# Nanobody substitutions against 6-carboxy-5,6,7,8-tetrahydropterin synthase

The surface this nanobody covered on bacterial 6-carboxy-5,6,7,8-tetrahydropterin synthase consisted of helices and adjoining loops, with aromatic and aliphatic side chains lying among charged ones. All structures and binding effects here were computed rather than measured, so they may be mistaken.

Target sequence: MYELTVRSHFDAAHFLKNYQGKCAHIHGHTWQVEVKIRGNNLDETGMLVDFSLVKKNLRAIAGQLDHSLLNDLAFFKDINPTAENISKIIFYKMEESLKEYPVSVNSVTVWESPGAAATFIKDEEEGGE

Starting nanobody: QVQLQESGGGLVQSGGSLRLSCAASRNIIDQLDVGWYRQAPGNQRELVASITSGGRTYYVDSVKGRFTISRDIAENTVYLQMNSLNPEDTAVYYCKGEGWRGGRFYAYWGKGTQVTVSS

Predicted complex (target, then binder):
């Protein structure tokens, strides 16, 4: 099994509803994003999937979030834009963008600061066996 | 069940303009993040432009300044105005709606509309 890692970033503001503390006020971060992708089968050139494709897809997703107030996105109407929820949303956007390829998204990690990150890993249904 | 339907494709001369429409089957367009994607023969489907439910737009570099995405809530429709078209813009254009509801991600794709730009 092979795992690829790609990274991007975006600048966005957020605030947390129903929270007591500094994060209840609008504030911004440079959000760092890391996506890990897995698969078993290399193509004829020895690649699992082209890094340029995966980077392009992640850049497009990051671009959709960049220079925005995350609370204004459809995804955050009913949930707070925490690092946990941001990582989950990016995970599913990446999964959708790669659905035609024989690979899977393993994890998405989002740093709100150099010292604080959240990682979303999709719950596995029982492995079947 | 949400369905998206594209229209407005066709044949146009280089330098010309087209306006694509993406109509939703339910009054939900203001609750979706909507993207336009295109796929030329032999290539992967790629994002072109998007608009969030909050109205923020994003464009890939190859179309900035030429394409404009907009939403009309009353018509339940997202538009892509394409100006200064060139042959590299030839592709099938797809509309995609994305959202988060009840703890689940969902995505809806239209069937596509052909855009052909002749030299």
């Amino acid at each position: 099994m092979y795992e690829l890692t790609v990274r991007s970033h975006f600048d966005a503001a957020h605030f947390l509803k129903n929270y007591q503390g500094k994060c209840a006020h609008i504030h911004g971060h440079t959000w760092q994003v890391e996506v890990k992708i897995r698969g078993n089968n290399l193509d004829e050139t020895g690649m699992l999937v082209d890094f340029s494709l995966v980077k392009k897809n992640l850049r497009a997703i990051a671009g959709q979030l960049d220079h925005s107030l995350l609370n204004d996105l459809a995804f955050f109407k009913d949930i707070n834009p925490t690092a946990e929820n941001i990582s989950k949303i990016i995970f599913y956007k990446m999964e959708e963008s790669l659905k035609e390829y024989p690979v899977s998204v393993n994890s998405v990690t989002v740093w709100e600061s150099p010292g604080a990150a959240a990682t979303f890993i999709k719950d596995e249904e029982e492995g079947g066996e | 069940q949400v369905q998206l339907q594209e229209s407005g494709g066709g044949l146009v001369q280089s330098g010309g303009s087209l306006r694509l429409s993406c109509a939703a089957s339910r009054n939900i367009i203001d609750q979706l993040d909507v993207g336009w994607y295109r796929q030329a023969p032999g290539n992967q489907r790629e994002l072109v432009a998007s608009i969030t439910s909050g109205g923020r737009t994003y464009y890939v570099d190859s179309v900035k300044g030429r394409f404009t995405i907009s939403r009309d809530i009353a018509e339940n429709t997202v538009y892509l105005q394409m100006n200064s078209l060139n042959p590299e813009d030839t592709a099938v254009y797809y509309c995609k709606g994305e959202g988060w509801r009840g703890g689940r991600f969902y995505a809806y794709w239209g069937k596509g509309t052909q855009v052909t730009v002749s030299s």

Residues are numbered sequentially along each chain, without an antibody numbering scheme. Each variant was made from, and compared with, the current lead, meaning the best design up to that point.

## F105Y

With F105Y in CDR3, the predicted affinity for the target rose. The phenylalanine had rested against target F75 and Y92. Tyrosine kept both and also reached target K93 and E96, while binder A107 gained contact with E96. A ring with a polar tip probably suited this boundary between aromatic and charged residues. The variant became the current lead.

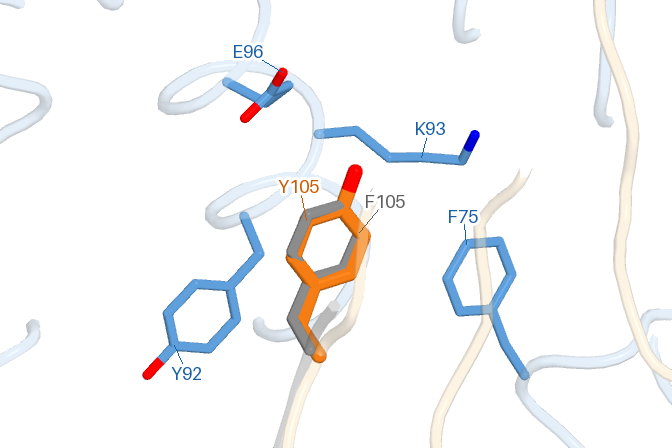
F105Y beside target F75, Y92, K93 and E96, with the old side chain in gray, the new one in orange and target residues in blue. Throughout, dashed lines are the polar contacts of just the one model drawn; the text counts only contacts that most of the models share.

## S53A

The model indicated improved binding for S53A in CDR2. Serine had touched target A74 and hydrogen-bonded to its backbone, whereas alanine kept only the touch. Losing a bond does not explain a gain, though a methyl group may be cheaper to bury against A74 than a hydroxyl. S53A was carried forward.

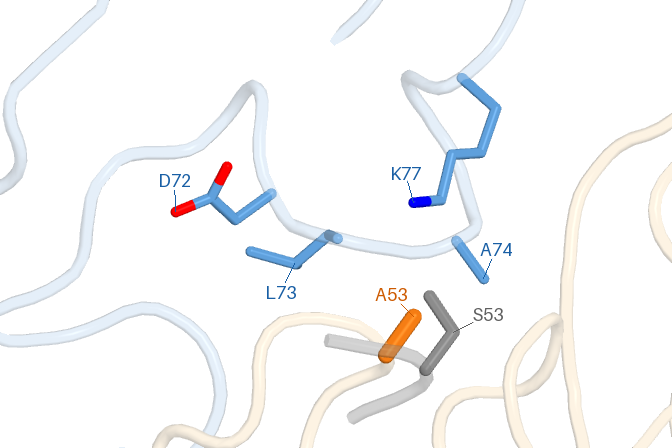
S53A near target D72, L73, A74 and K77.

## D33G

Applied to this binder, D33G in CDR1 was predicted to be highly detrimental. In the current lead, the aspartate lay against target L73, A74 and F75 and hydrogen-bonded to the A74 backbone. Glycine held none of these contacts, and binder G54 also lost its backbone hydrogen bond to target D72. The aspartate apparently helped seat the binder on this whole loop, and it was retained.

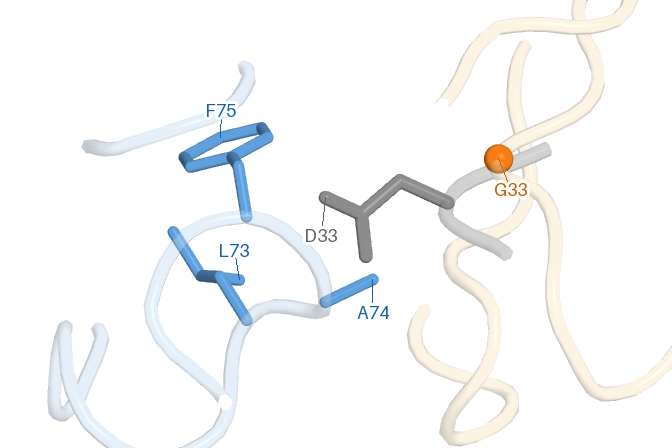
D33G with target L73, A74 and F75.

## A107G

For A107G in CDR3, the computed consequence was a loss of binding. The alanine methyl had touched target E96, while glycine made no lasting contact, and binder Y105 slipped away from target K93. Even this small side chain seemed to support its neighbor, perhaps because alanine restrains the backbone more than glycine does. Alanine stayed.

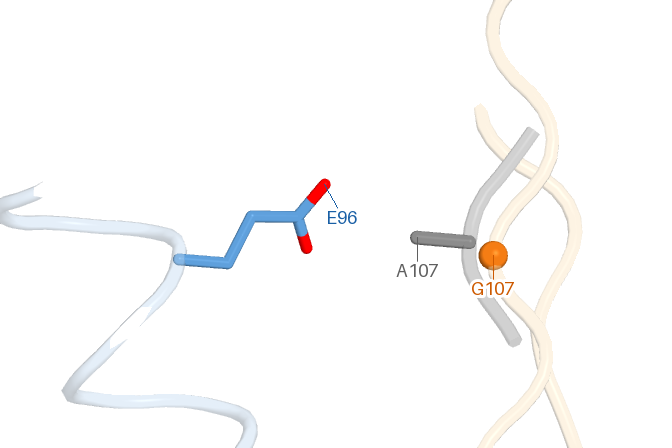
A107G next to target E96.

## R56Q, E98P and Y105P

With R56Q in CDR2 and E98P and Y105P in CDR3, the predicted affinity fell sharply. Binder R56 had hydrogen-bonded to the backbone of target G63 and D66, binder E98 had formed a salt bridge with target K93, and binder Y105 had covered target F75, Y92, K93 and E96.

The variant could not be placed reliably on the target, so its contacts were unknown. Two prolines could have distorted CDR3 as well as removing useful side chains, but no single substitution could be blamed. All three were discarded.

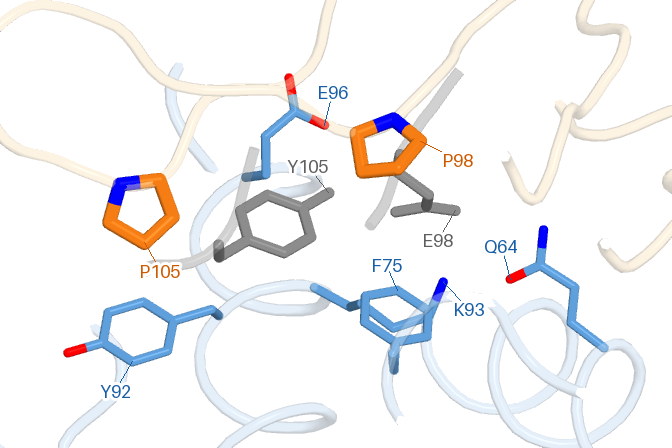
Y105P and E98P, laid onto the earlier design's pose, with target Q64, F75, Y92, K93 and E96.

## R56H

Modelling R56H in CDR2 gave improved binding. Arginine had bonded to the backbone of target G63 and D66 and touched S68. Histidine gave up the G63 bond, kept the other two interactions and added contact with target H67. A compact ring that can still donate a hydrogen bond may fit this loop with less loss of freedom than a long, flexible chain. This variant became the current lead.

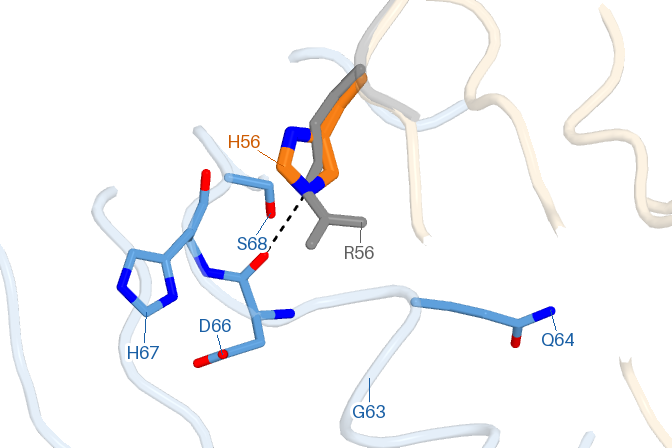
R56H among target G63, Q64, D66, H67 and S68.

## T52K

T52K in CDR2 was predicted to be very damaging to binding. Threonine had sat against target L73. Lysine kept that contact and added a hydrogen bond to the backbone of target Q64, but binder H56 lost contact with target H67. The extra bond may not have paid for fitting a long, charged side chain into this space. T52K was dropped.

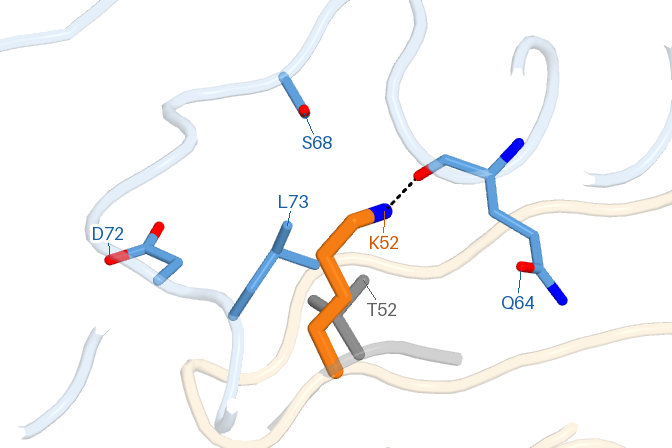
T52K with target Q64, S68, D72 and L73.

## G54L

The modelled result of G54L in CDR2 was a large loss of binding. Glycine had made a backbone-to-backbone hydrogen bond with target D72, and leucine merely leaned on that residue. Binder D33 also lost target L73, and binder H56 lost both its D66 bond and its H67 contact. The added bulk probably prevented the two backbones from approaching closely, so glycine was kept.

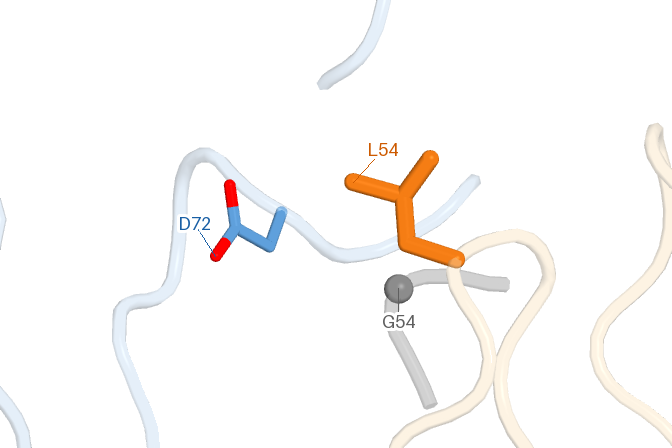
G54L beside target D72.

## E98T

With E98T in CDR3, the expected affinity dropped steeply. Glutamate had lain against target F75 while forming a salt bridge with target K93. Threonine, shorter and uncharged, only grazed target A74 and K93. Both reach and negative charge probably mattered here, and the current lead kept its glutamate.

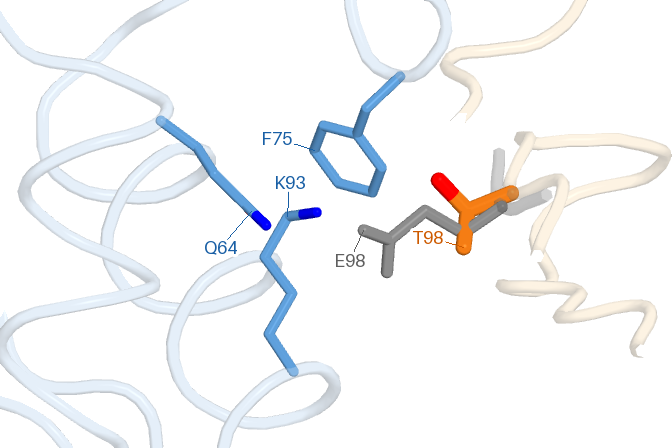
E98T with target Q64, F75 and K93.

## G103D

The model showed essentially unaltered binding for G103D in CDR3. Glycine had made no persistent contact, and aspartate only brushed target K88, without forming a salt bridge. Binder W100 gained a hydrogen bond to the backbone of target F75, but this brought no clear benefit. The position appeared peripheral, and G103D was not adopted.

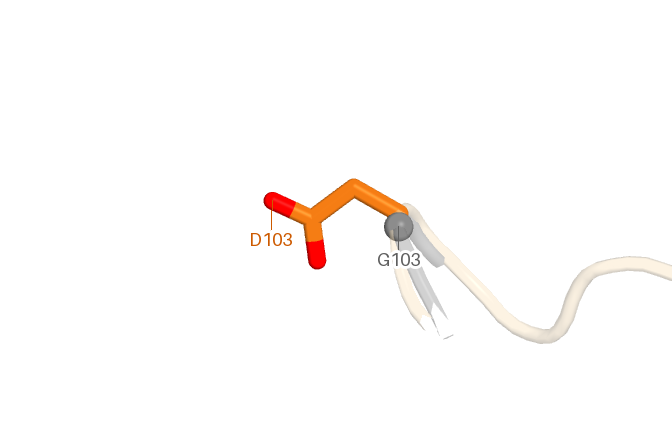
G103D, with no target residue close enough to be drawn.

## D30S, Q31E and G99N

Together, D30S and Q31E in CDR1 and G99N in CDR3 were predicted to be roughly neutral. Binder position 30 had no stable contact with either side chain, and position 99 skimmed target A74 and F75 both before and after. Binder Q31 had grazed target A74 and K77, whereas E31 formed a salt bridge with K77. Such a pair may be worth little at the rim, where water competes for both charges. The current lead was unchanged.

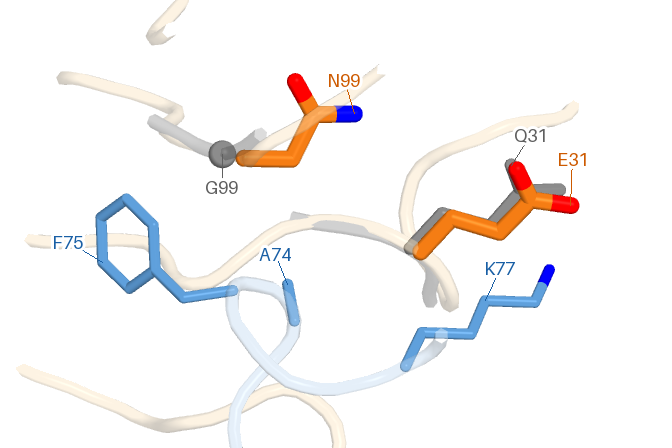
Q31E and G99N near target A74, F75 and K77.

## Q31E

For Q31E alone, the calculation showed no real difference in binding. This time the glutamate, like the glutamine before it, only brushed target A74 and K77. The salt bridge seen in the previous variant did not recur, which suggested that it was not a dependable interaction. Glutamine stayed.

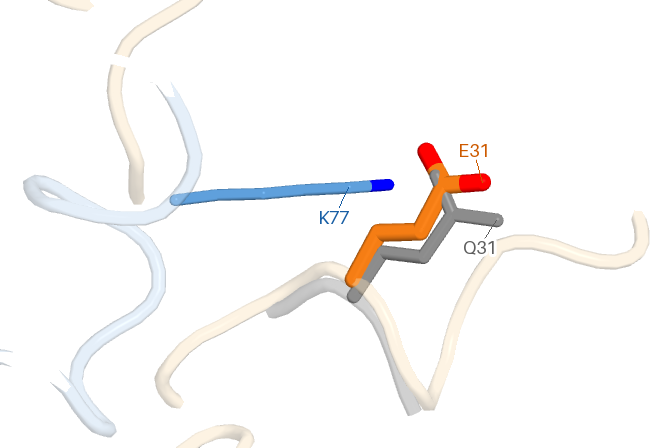
Q31E beside target K77.

## A53S, Y58N and W100F

With A53S and Y58N in CDR2 and W100F in CDR3, the predicted affinity fell a long way. Binder S53 kept the contact with target A74 and added hydrogen bonds to the D72 and A74 backbones, and binder D33 gained contact with target F75. However, binder N58 retained only target G63, losing the tyrosine's contact with Q64. Binder F100 kept target F75, K88 and I89 and picked up I79, but lost the tryptophan's contact with Y92.

Shrinking two aromatic side chains plausibly cost useful surface, although the variant also reversed the favorable S53A, and the effects could not be separated. None was kept.

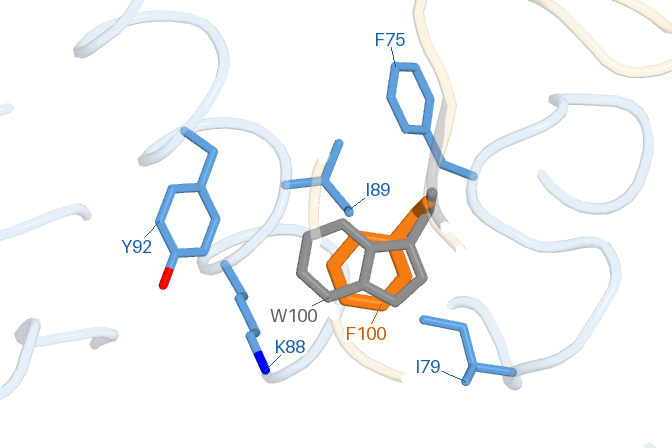
W100F with target F75, I79, K88, I89 and Y92.

## D30S, G54F and G99A

The model pointed to severely impaired binding for D30S, G54F and G99A, which spanned all three CDRs. Binder position 30 remained out of contact, and A99 lost the glycine's faint touch on target A74 and F75. Binder F54 rested on target D72 without the backbone hydrogen bond, while binder D33 lost target L73 and binder H56 lost target H67. The resemblance to G54L made G54F the likeliest cause, though it was not tested alone. The variant was set aside.

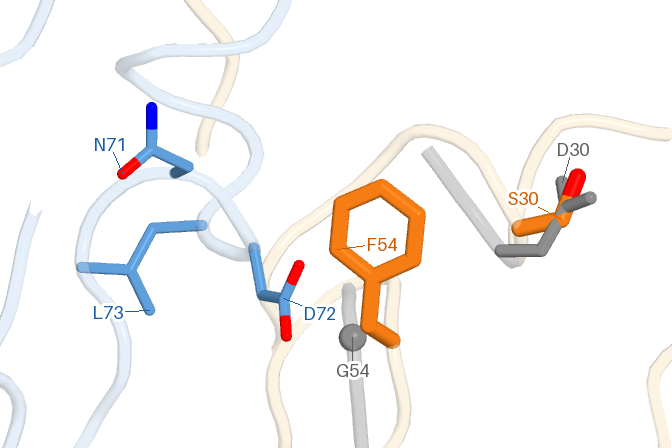
G54F and D30S, with target N71, D72 and L73.

## G99N

On its own, G99N in CDR3 was predicted to be about neutral for binding. Asparagine only skimmed target A74 and F75, as glycine had. There seemed to be room for a side chain but little to gain from this one, and the current lead stood.

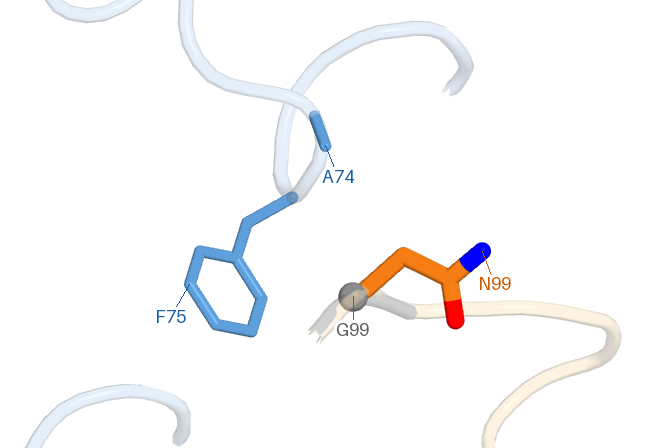
G99N near target A74 and F75.

## T52N, G99N and Y106N

For T52N in CDR2 with G99N and Y106N in CDR3, the computed consequence was a gain in binding. Binder N52 touched target L73 as threonine had, N99 now sat firmly against target A74, and binder D33 gained contact with target F75. Neither tyrosine nor asparagine at binder position 106 made a lasting contact.

Since G99N had been neutral alone, the gain presumably needed at least one of the other substitutions, perhaps through a subtle adjustment of the loops. All three were carried forward.

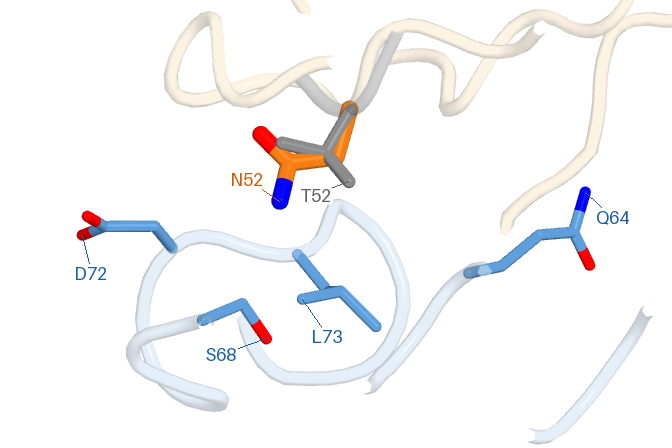
T52N with target Q64, S68, D72 and L73.

## The best design and what the target favors

That last variant was the best overall, combining T52N, S53A, R56H, G99N, F105Y and Y106N. It was predicted to bind far better than the starting nanobody, with a confidently modelled interface.

Final nanobody: QVQLQESGGGLVQSGGSLRLSCAASRNIIDQLDVGWYRQAPGNQRELVASINAGGHTYYVDSVKGRFTISRDIAENTVYLQMNSLNPEDTAVYYCKGENWRGGRYNAYWGKGTQVTVSS

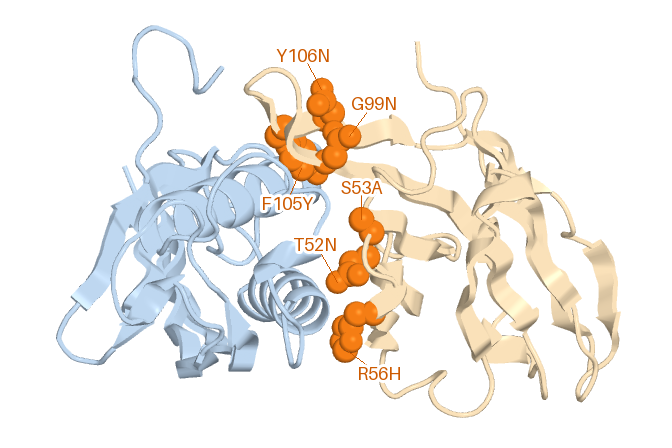
The whole final complex, with the target in pale blue, the binder in pale orange and side chains that differ from the start as orange spheres.

Along the target loop from D66 to F75, the predictions favored a close fit and hydrogen bonds to the backbone. On the binder, that meant aspartate at 33, glycine at 54, histidine at 56, alanine at 53 and a compact polar residue, asparagine or threonine, at 52.

Around target F75 and the helix bearing Y92, K93 and E96, they favored large aromatics supported by complementary charge. Binder Y105 covered all four, E98 paired with K93, and A107 touched E96. Binder W100 spanned target F75, I79, K88, I89 and Y92, while binder Y58 covered G63 and Q64 elsewhere, though neither was changed alone. The model also retained untested pairings of binder E46 with target K56, and of binder K96 and W109 with target E96.

The predictions argued against bulk at binder position 54, lysine at 52, glycine at 33 or 107, and a short neutral residue at 98, with weaker evidence against prolines in CDR3. Added negative charge at 31 or 103 offered little, and a new hydrogen bond did not rescue variants that lost established contacts.